Researcher: The site on this target, a glutaredoxin family protein from Gammaproteobacteria, mixes greasy side chains with charged ones and exposed backbone. How does a helical minibinder cover the first without stranding the polar groups around them?

The target sequence is MLPESHDRSRICVYTRPGCHLCELLIDELLPLIRGRLDLEVLNIDTRPDWTEKYGMRIPVVEYAGQTLCQYHLDAAAIRSVLRNLPGSQARRNVYTSPRL

The starting binder, with 83 residues, is PSAAERRREGIEIMQRVRQLFNSIIREAKREGMSRREFEDRLSQVFLRHLARHPLSDEALEPFDELMKAYLRQYDRWLRRRRQ

Predicted structure:
């Protein structure tokens, strides 16, 4: 399953099993994107071309075919992506809890 | 060796470096290493395992970035301990 560079609803993180920095980055990333973007965690060991491209760089965060950050999270880059999402504000405002 | 073989070797070396860095940061937290001693221990990984390796030039930027990431993590841990 290949991530598509045109998919603007999804953010991808290239990782490897046992990657400590990858685990830390994902823990920081999830609260920033919750309800706004779907997270896709990709194991670079499943494809030789990913191993070659990302193997010295993991974790690598990509959105719409562009690298946002690597090695550690750049929260400003993530927030910039979130501000530019089409329709994300409207979707968030529609869903409200029926209980107060 | 081919360019592809050199890149594969570089990836394997960096996996080993990551394992060493994980071991060093765990020891540093257990023993209460100073920031300076922790940085020196990470730098020794380069000298002992990478400096003379045929792919050391290709690994220089990834090593530096990895080292910065681990130093950042240790700085955060040290700040939390002072509270």
């Amino acid at each position: 399953m290949l991530p598509e560079s045109h998919d603007r609803s999804r953010i991808c993180v290239y990782t490897r099993p046992g990657c400590h920095l990858c685990e830390l980055l994902i823990d920081e990333l999830l609260p920033l994107i919750r309800g706004r973007l779907d997270l896709e965690v990709l194991n670079i060991d499943t494809r030789p071309d990913w191993t070659e491209k990302y193997g010295m760089r993991i974790p690598v965060v990509e959105y719409a075919g562009q690298t946002l950050c690597q090695y550690h999270l750049d929260a400003a880059a993530i927030r910039s992506v979130l501000r530019n999402l089409p329709g994300s504000q409207a979707r968030r405002n529609v869903y409200t809890s029926p209980r107060l | 060796p081919s360019a592809a073989e050199r890149r594969r070797e570089g990836i394997e070396i960096m996996q080993r470096v990551r394992q060493l860095f994980n071991s060093i940061i765990r020891e540093a937290k257990r023993e209460g290493m100073s920031r300076r001693e922790f940085e020196d221990r990470l730098s020794q990984v380069f000298l002992r395992h990478l400096a003379r390796h045929p792919l050391s030039d290709e690994a220089l930027e990834p090593f530096d970035e990895l080292m910065k990431a681990y130093l950042r993590q240790y700085d955060r841990w040290l700040r939390r301990r002072r509270q």

Modeller: It approaches with its first and third helices. All structures and effects on binding here come from prediction, not laboratory measurement. Each trial is compared with the reference, the best design so far.

Researcher: Binder E58, on helix 3, only grazes target M56. Is E58K a gain, a loss or neutral?

Modeller: A predicted loss, with no reliable placement of the binder. So faint a contact does not explain it.

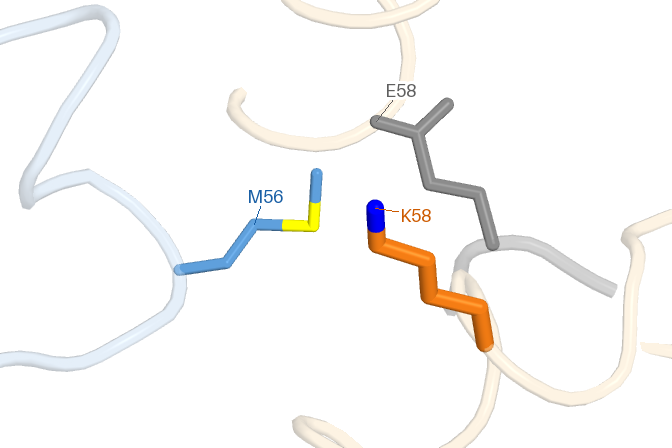
E58K overlaid on the earlier pose near target M56, with the old side chain gray, the new one orange and target residues blue. Here and below, any dashes link polar atoms that lie close in one sampled model; a bond that most other predictions lack is treated as absent in the text.

Researcher: Binder I11, on helix 1, nestles against target T51, E52, G55 and M56. What happens to binding with I11V?

Modeller: It likely drops sharply, and the pose becomes uncertain. Valine is one carbon shorter and may underfill this patch.

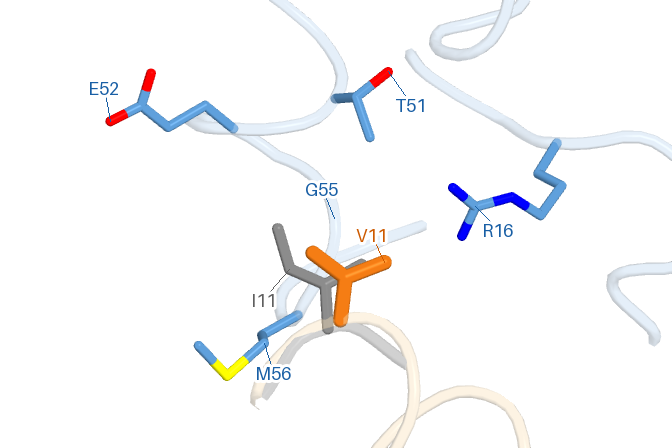
I11V overlaid on the earlier pose, with target T51, E52, G55 and M56.

Researcher: Binder Q15, on helix 1, lies against target R16. Would Q15D bind any differently from the reference?

Modeller: Yes, more weakly in the prediction, with no dependable pose. Although aspartate complements arginine's charge, it may lack glutamine's reach, and it favours helices less.

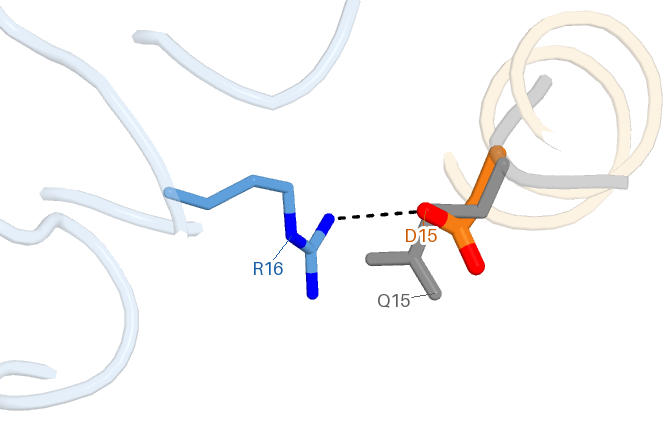
Q15D beside target R16.

Researcher: On helix 3, binder P62 rests on target M56, and binder R76 forms a salt bridge with target E28. Could P62D with R76E cost some grip?

Modeller: Yes, the predicted grip loosens greatly, and no clear pose emerges. Aspartate beside methionine and glutamate facing glutamate both look unsuitable, but their shares cannot be separated.

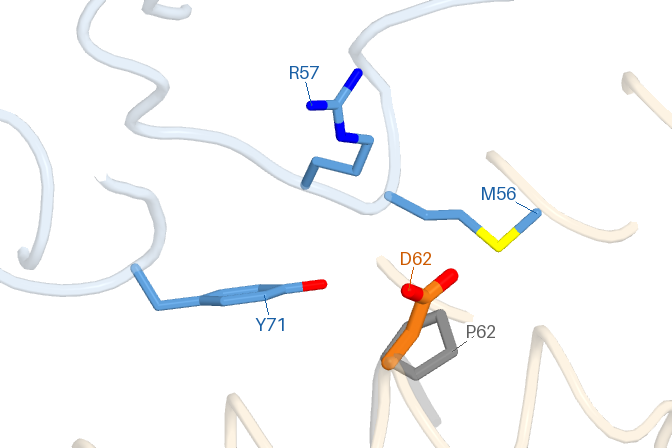
P62D overlaid on the earlier pose, with target M56, R57 and Y71.

Researcher: On the same helix, binder E65 leans on target Y71, while binder R72 brushes target H72 and L73. How would you characterise E65V with R72E?

Modeller: Very unfavourable for predicted binding, leaving the placement in doubt. Valine suits helices poorly, and the new glutamate may repel target E28. Either or both could be responsible.

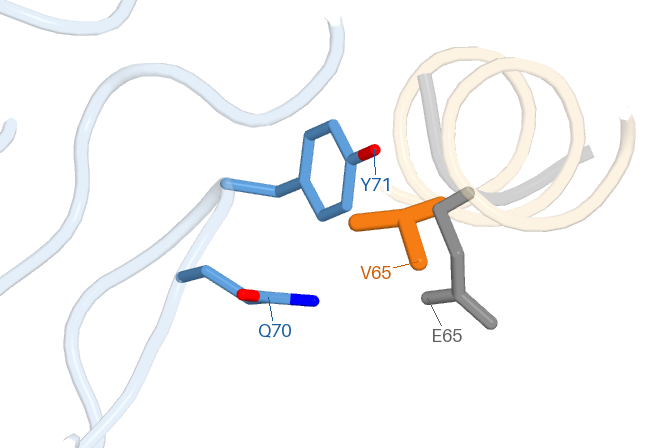
E65V overlaid on the earlier pose, with target Q70 and Y71.

Researcher: Back to binder I11 and its patch of target T51, E52, G55 and M56. Is I11M a gain, a loss or neutral?

Modeller: A large predicted loss, without a trustworthy pose. Both shorter valine and longer, flexible methionine fare badly, suggesting that isoleucine's particular shape matters.

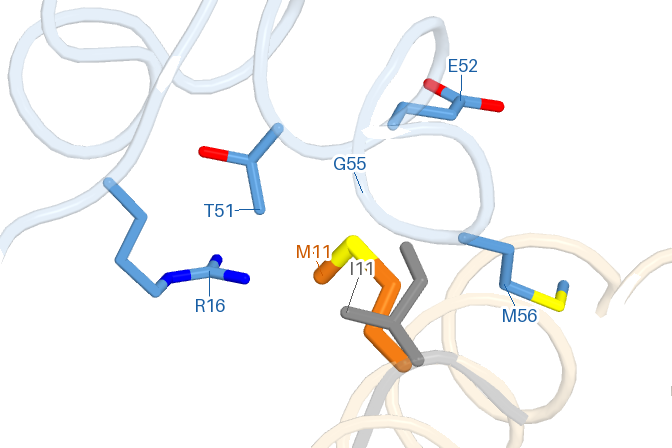
I11M overlaid on the earlier pose, with target T51, E52, G55 and M56.

Researcher: Binder N22, on helix 1, hardly reaches target H20. What happens with N22D?

Modeller: Binding likely rises substantially, and this becomes the reference. D22 settles against target H20, while binder A69 gains contact with target Y71 and binder R72 with target H72. H20 lies at the start of a target helix, where free backbone NH groups plausibly welcome a negative charge.

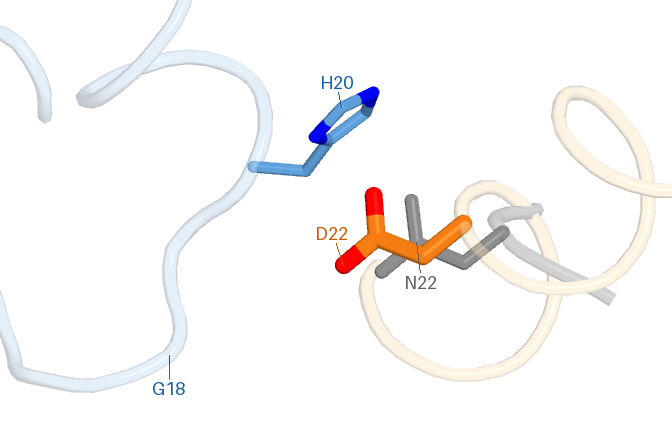
N22D with target G18 and H20.

Researcher: Binder R72 now rests against target H72. Would R72Y change binding?

Modeller: Yes, it is predicted to bind more strongly, and joins D22 in the reference. Binder Y72 contacts target H72 and E28, hydrogen bonding to the latter, and binder A69 also reaches H72. Tyrosine probably suits this spot by combining a broad ring with a hydroxyl donor.

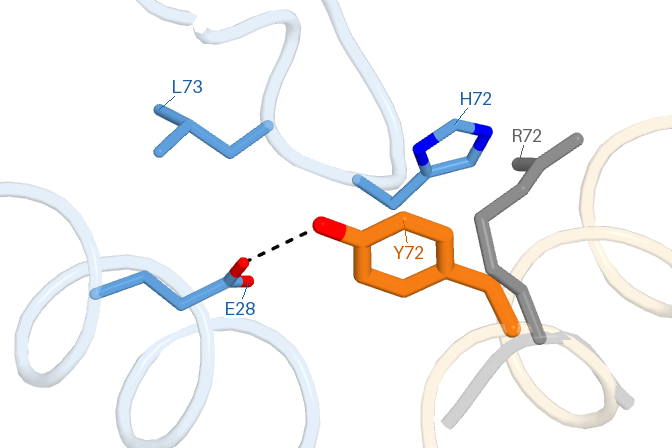
R72Y with target E28, H72 and L73.

Researcher: Binder A69, on helix 3, sits against target L21, Y71 and H72. Could A69M cost some grip?

Modeller: Yes, the modelled grip loosens markedly. Methionine keeps L21 and H72 but loses Y71, and binder Y72 parts from target E28 and H72. Despite new contacts on helix 1, the extra bulk seems to prop helix 3 away.

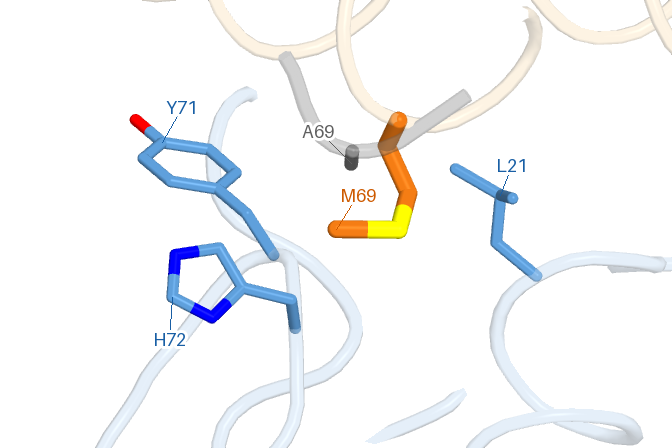
A69M with target L21, Y71 and H72.

Researcher: Binder R76 lies against target E28 and pairs with its charge. How would you characterise R76G?

Modeller: Unfavourable: predicted binding suffers. Glycine makes no lasting contact, and binder Y72 no longer lies against E28. The missing salt bridge is the likely cause, perhaps with some fraying of the helix.

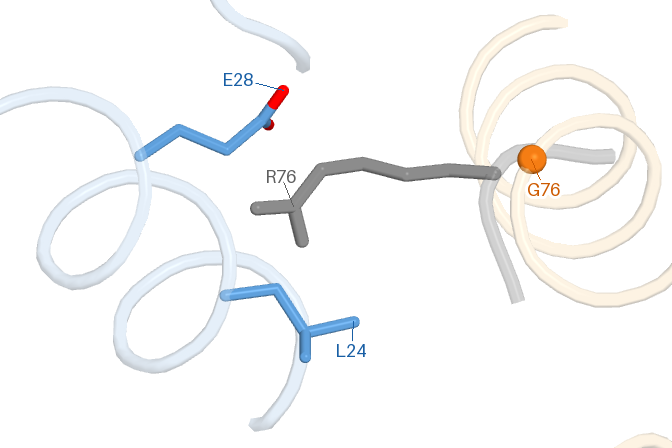
R76G with target L24 and E28.

Researcher: Binder E65 still leans on target Y71. Is E65L a gain, a loss or neutral?

Modeller: Neutral in the prediction, so the reference keeps glutamate. Leucine touches the same ring, as binder L66 now does too. The negative charge appears dispensable here.

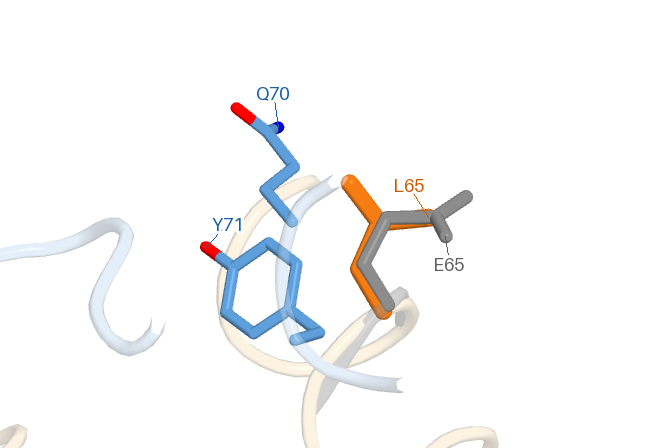
E65L with target Q70 and Y71.

Researcher: Binder Y70, on helix 3, covers target L21. What happens with Y70H?

Modeller: Binding likely goes down. Histidine still touches L21, and binder Q15 gains a hydrogen bond to target R16, but the smaller, more polar ring may be a poorer partner for leucine.

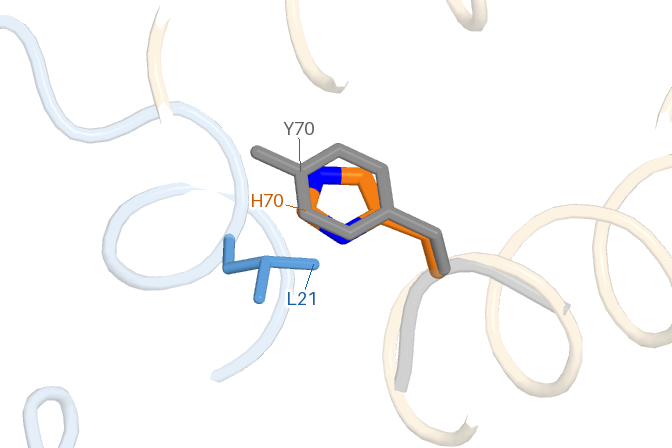
Y70H beside target L21.

Researcher: Would E65D, at that binder contact with target Y71, bind differently from the reference?

Modeller: Yes, far more weakly by prediction. Aspartate still touches Y71, so the contacts alone do not explain it. Since leucine is tolerated, reach or helix preference probably matters more than charge, which would also fit the earlier valine variant.

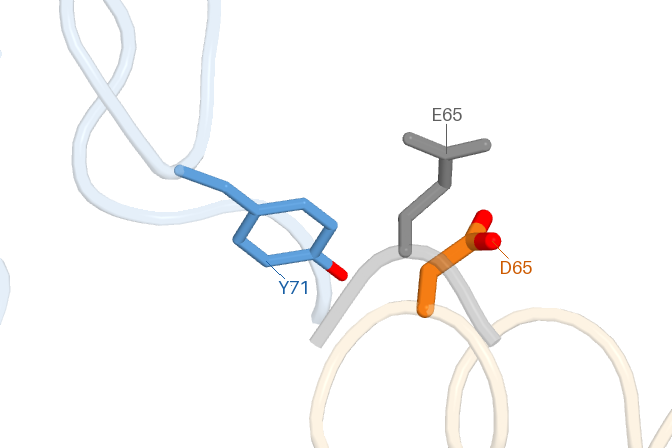
E65D beside target Y71.

Researcher: Binder R7, on helix 1, lies along target E52 and forms a salt bridge with it. Could R7L cost some grip?

Modeller: No, the expected grip stays about as before, and the reference keeps arginine. Leucine still contacts E52, and binder I11 picks up target G55. This salt bridge may add little, or the packing may compensate.

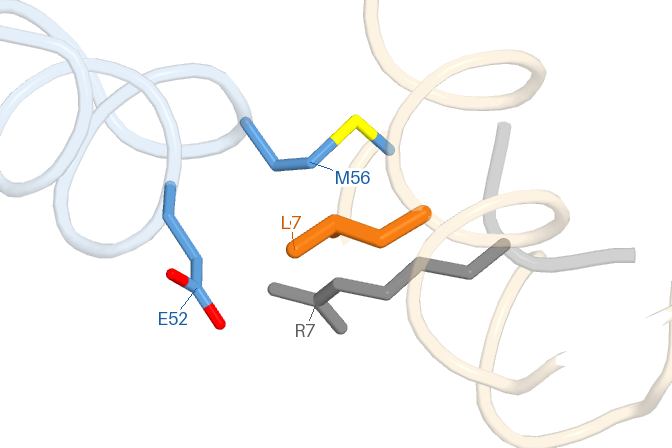
R7L with target E52 and M56.

Researcher: Binder K29, on helix 1, skims target H20, and binder Y70 covers target L21. How would you characterise K29H with Y70F?

Modeller: Strongly unfavourable for predicted binding. Both new residues keep the old contacts, and helix 1 gains some, but binder Y72 and R76 lose contacts with target E28. Helix 3 may shift, though neither substitution can be singled out.

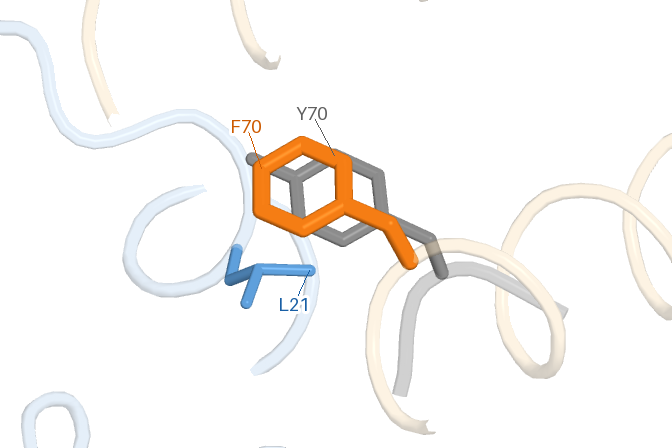
Y70F beside target L21.

Researcher: Binder Y72 touches target H72 and hydrogen bonds to target E28. Is Y72E a gain, a loss or neutral?

Modeller: A predicted loss. Glutamate scarcely meets H72, binder R76 loses its salt bridge to E28, and binder A69 leaves target L21. A new salt bridge from binder R26 to target E23 does not make up for it. Losing the ring and setting an acid near E28 probably both hurt.

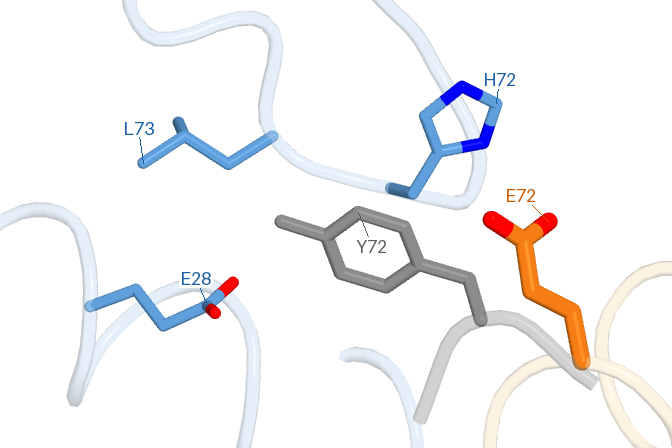
Y72E with target E28, H72 and L73.

Researcher: Binder M14, on helix 1, touches target M56, and binder Q73, on helix 3, touches target L24. What happens with M14F and Q73Y together?

Modeller: Binding likely goes up, and both enter the reference. Binder F14 spans target M56 and Y71. Binder Y73 contacts target L21, L24, L25 and H72, and hydrogen bonds to target E28 and the backbone of L73. Binder R18 lets go of target I58, while binder Q15 gains a hydrogen bond to the backbone of target G55. The rings plausibly bury more nonpolar surface, but the credit belongs to the pair.

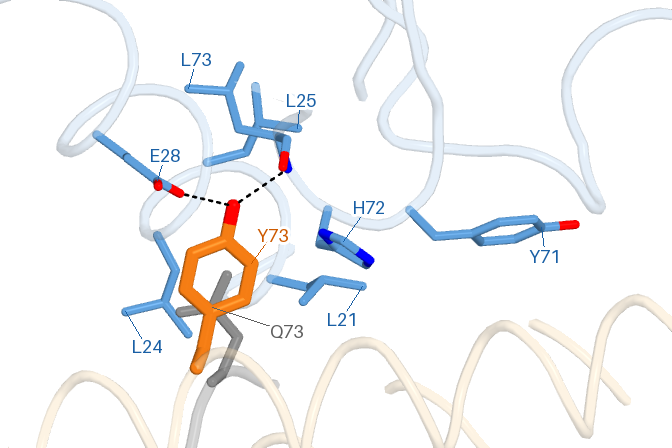
Q73Y with target L21, L24, L25, E28, H72 and L73.

Researcher: Which design is best overall?

Modeller: The one carrying M14F, N22D, R72Y and Q73Y. It is predicted to bind far better than the start, with a confidently modelled interface.

Its sequence is PSAAERRREGIEIFQRVRQLFDSIIREAKREGMSRREFEDRLSQVFLRHLARHPLSDEALEPFDELMKAYLYYYDRWLRRRRQ

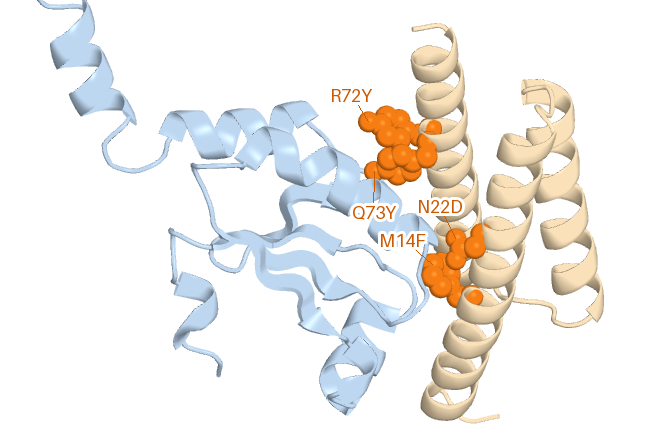
The final complex, with the target pale blue, the binder pale orange and the substituted side chains as orange spheres.

Researcher: What does this target want from a binder?

Modeller: On binder helix 1, the predictions favour isoleucine at 11 against target G55 and M56, glutamine over aspartate at 15 beside target R16, and aspartate at 22, which in the final model hydrogen bonds to the backbone of target H20 and L21. Position 7 accepts arginine or leucine.

On binder helix 3, they favour glutamate or leucine at 65 against target Y71, a small residue at 69, and tyrosine at 70 over target L21. Target E28 is best met by tyrosine at 72 and arginine at 76. Phenylalanine at 14 and tyrosine at 73 are favoured as a pair, covering target M56, Y71 and the leucine patch.

They argue against reshaping binder position 11, crowding 69, shortening 65 to aspartate, putting lysine at 58, or facing target E28 with acidic side chains.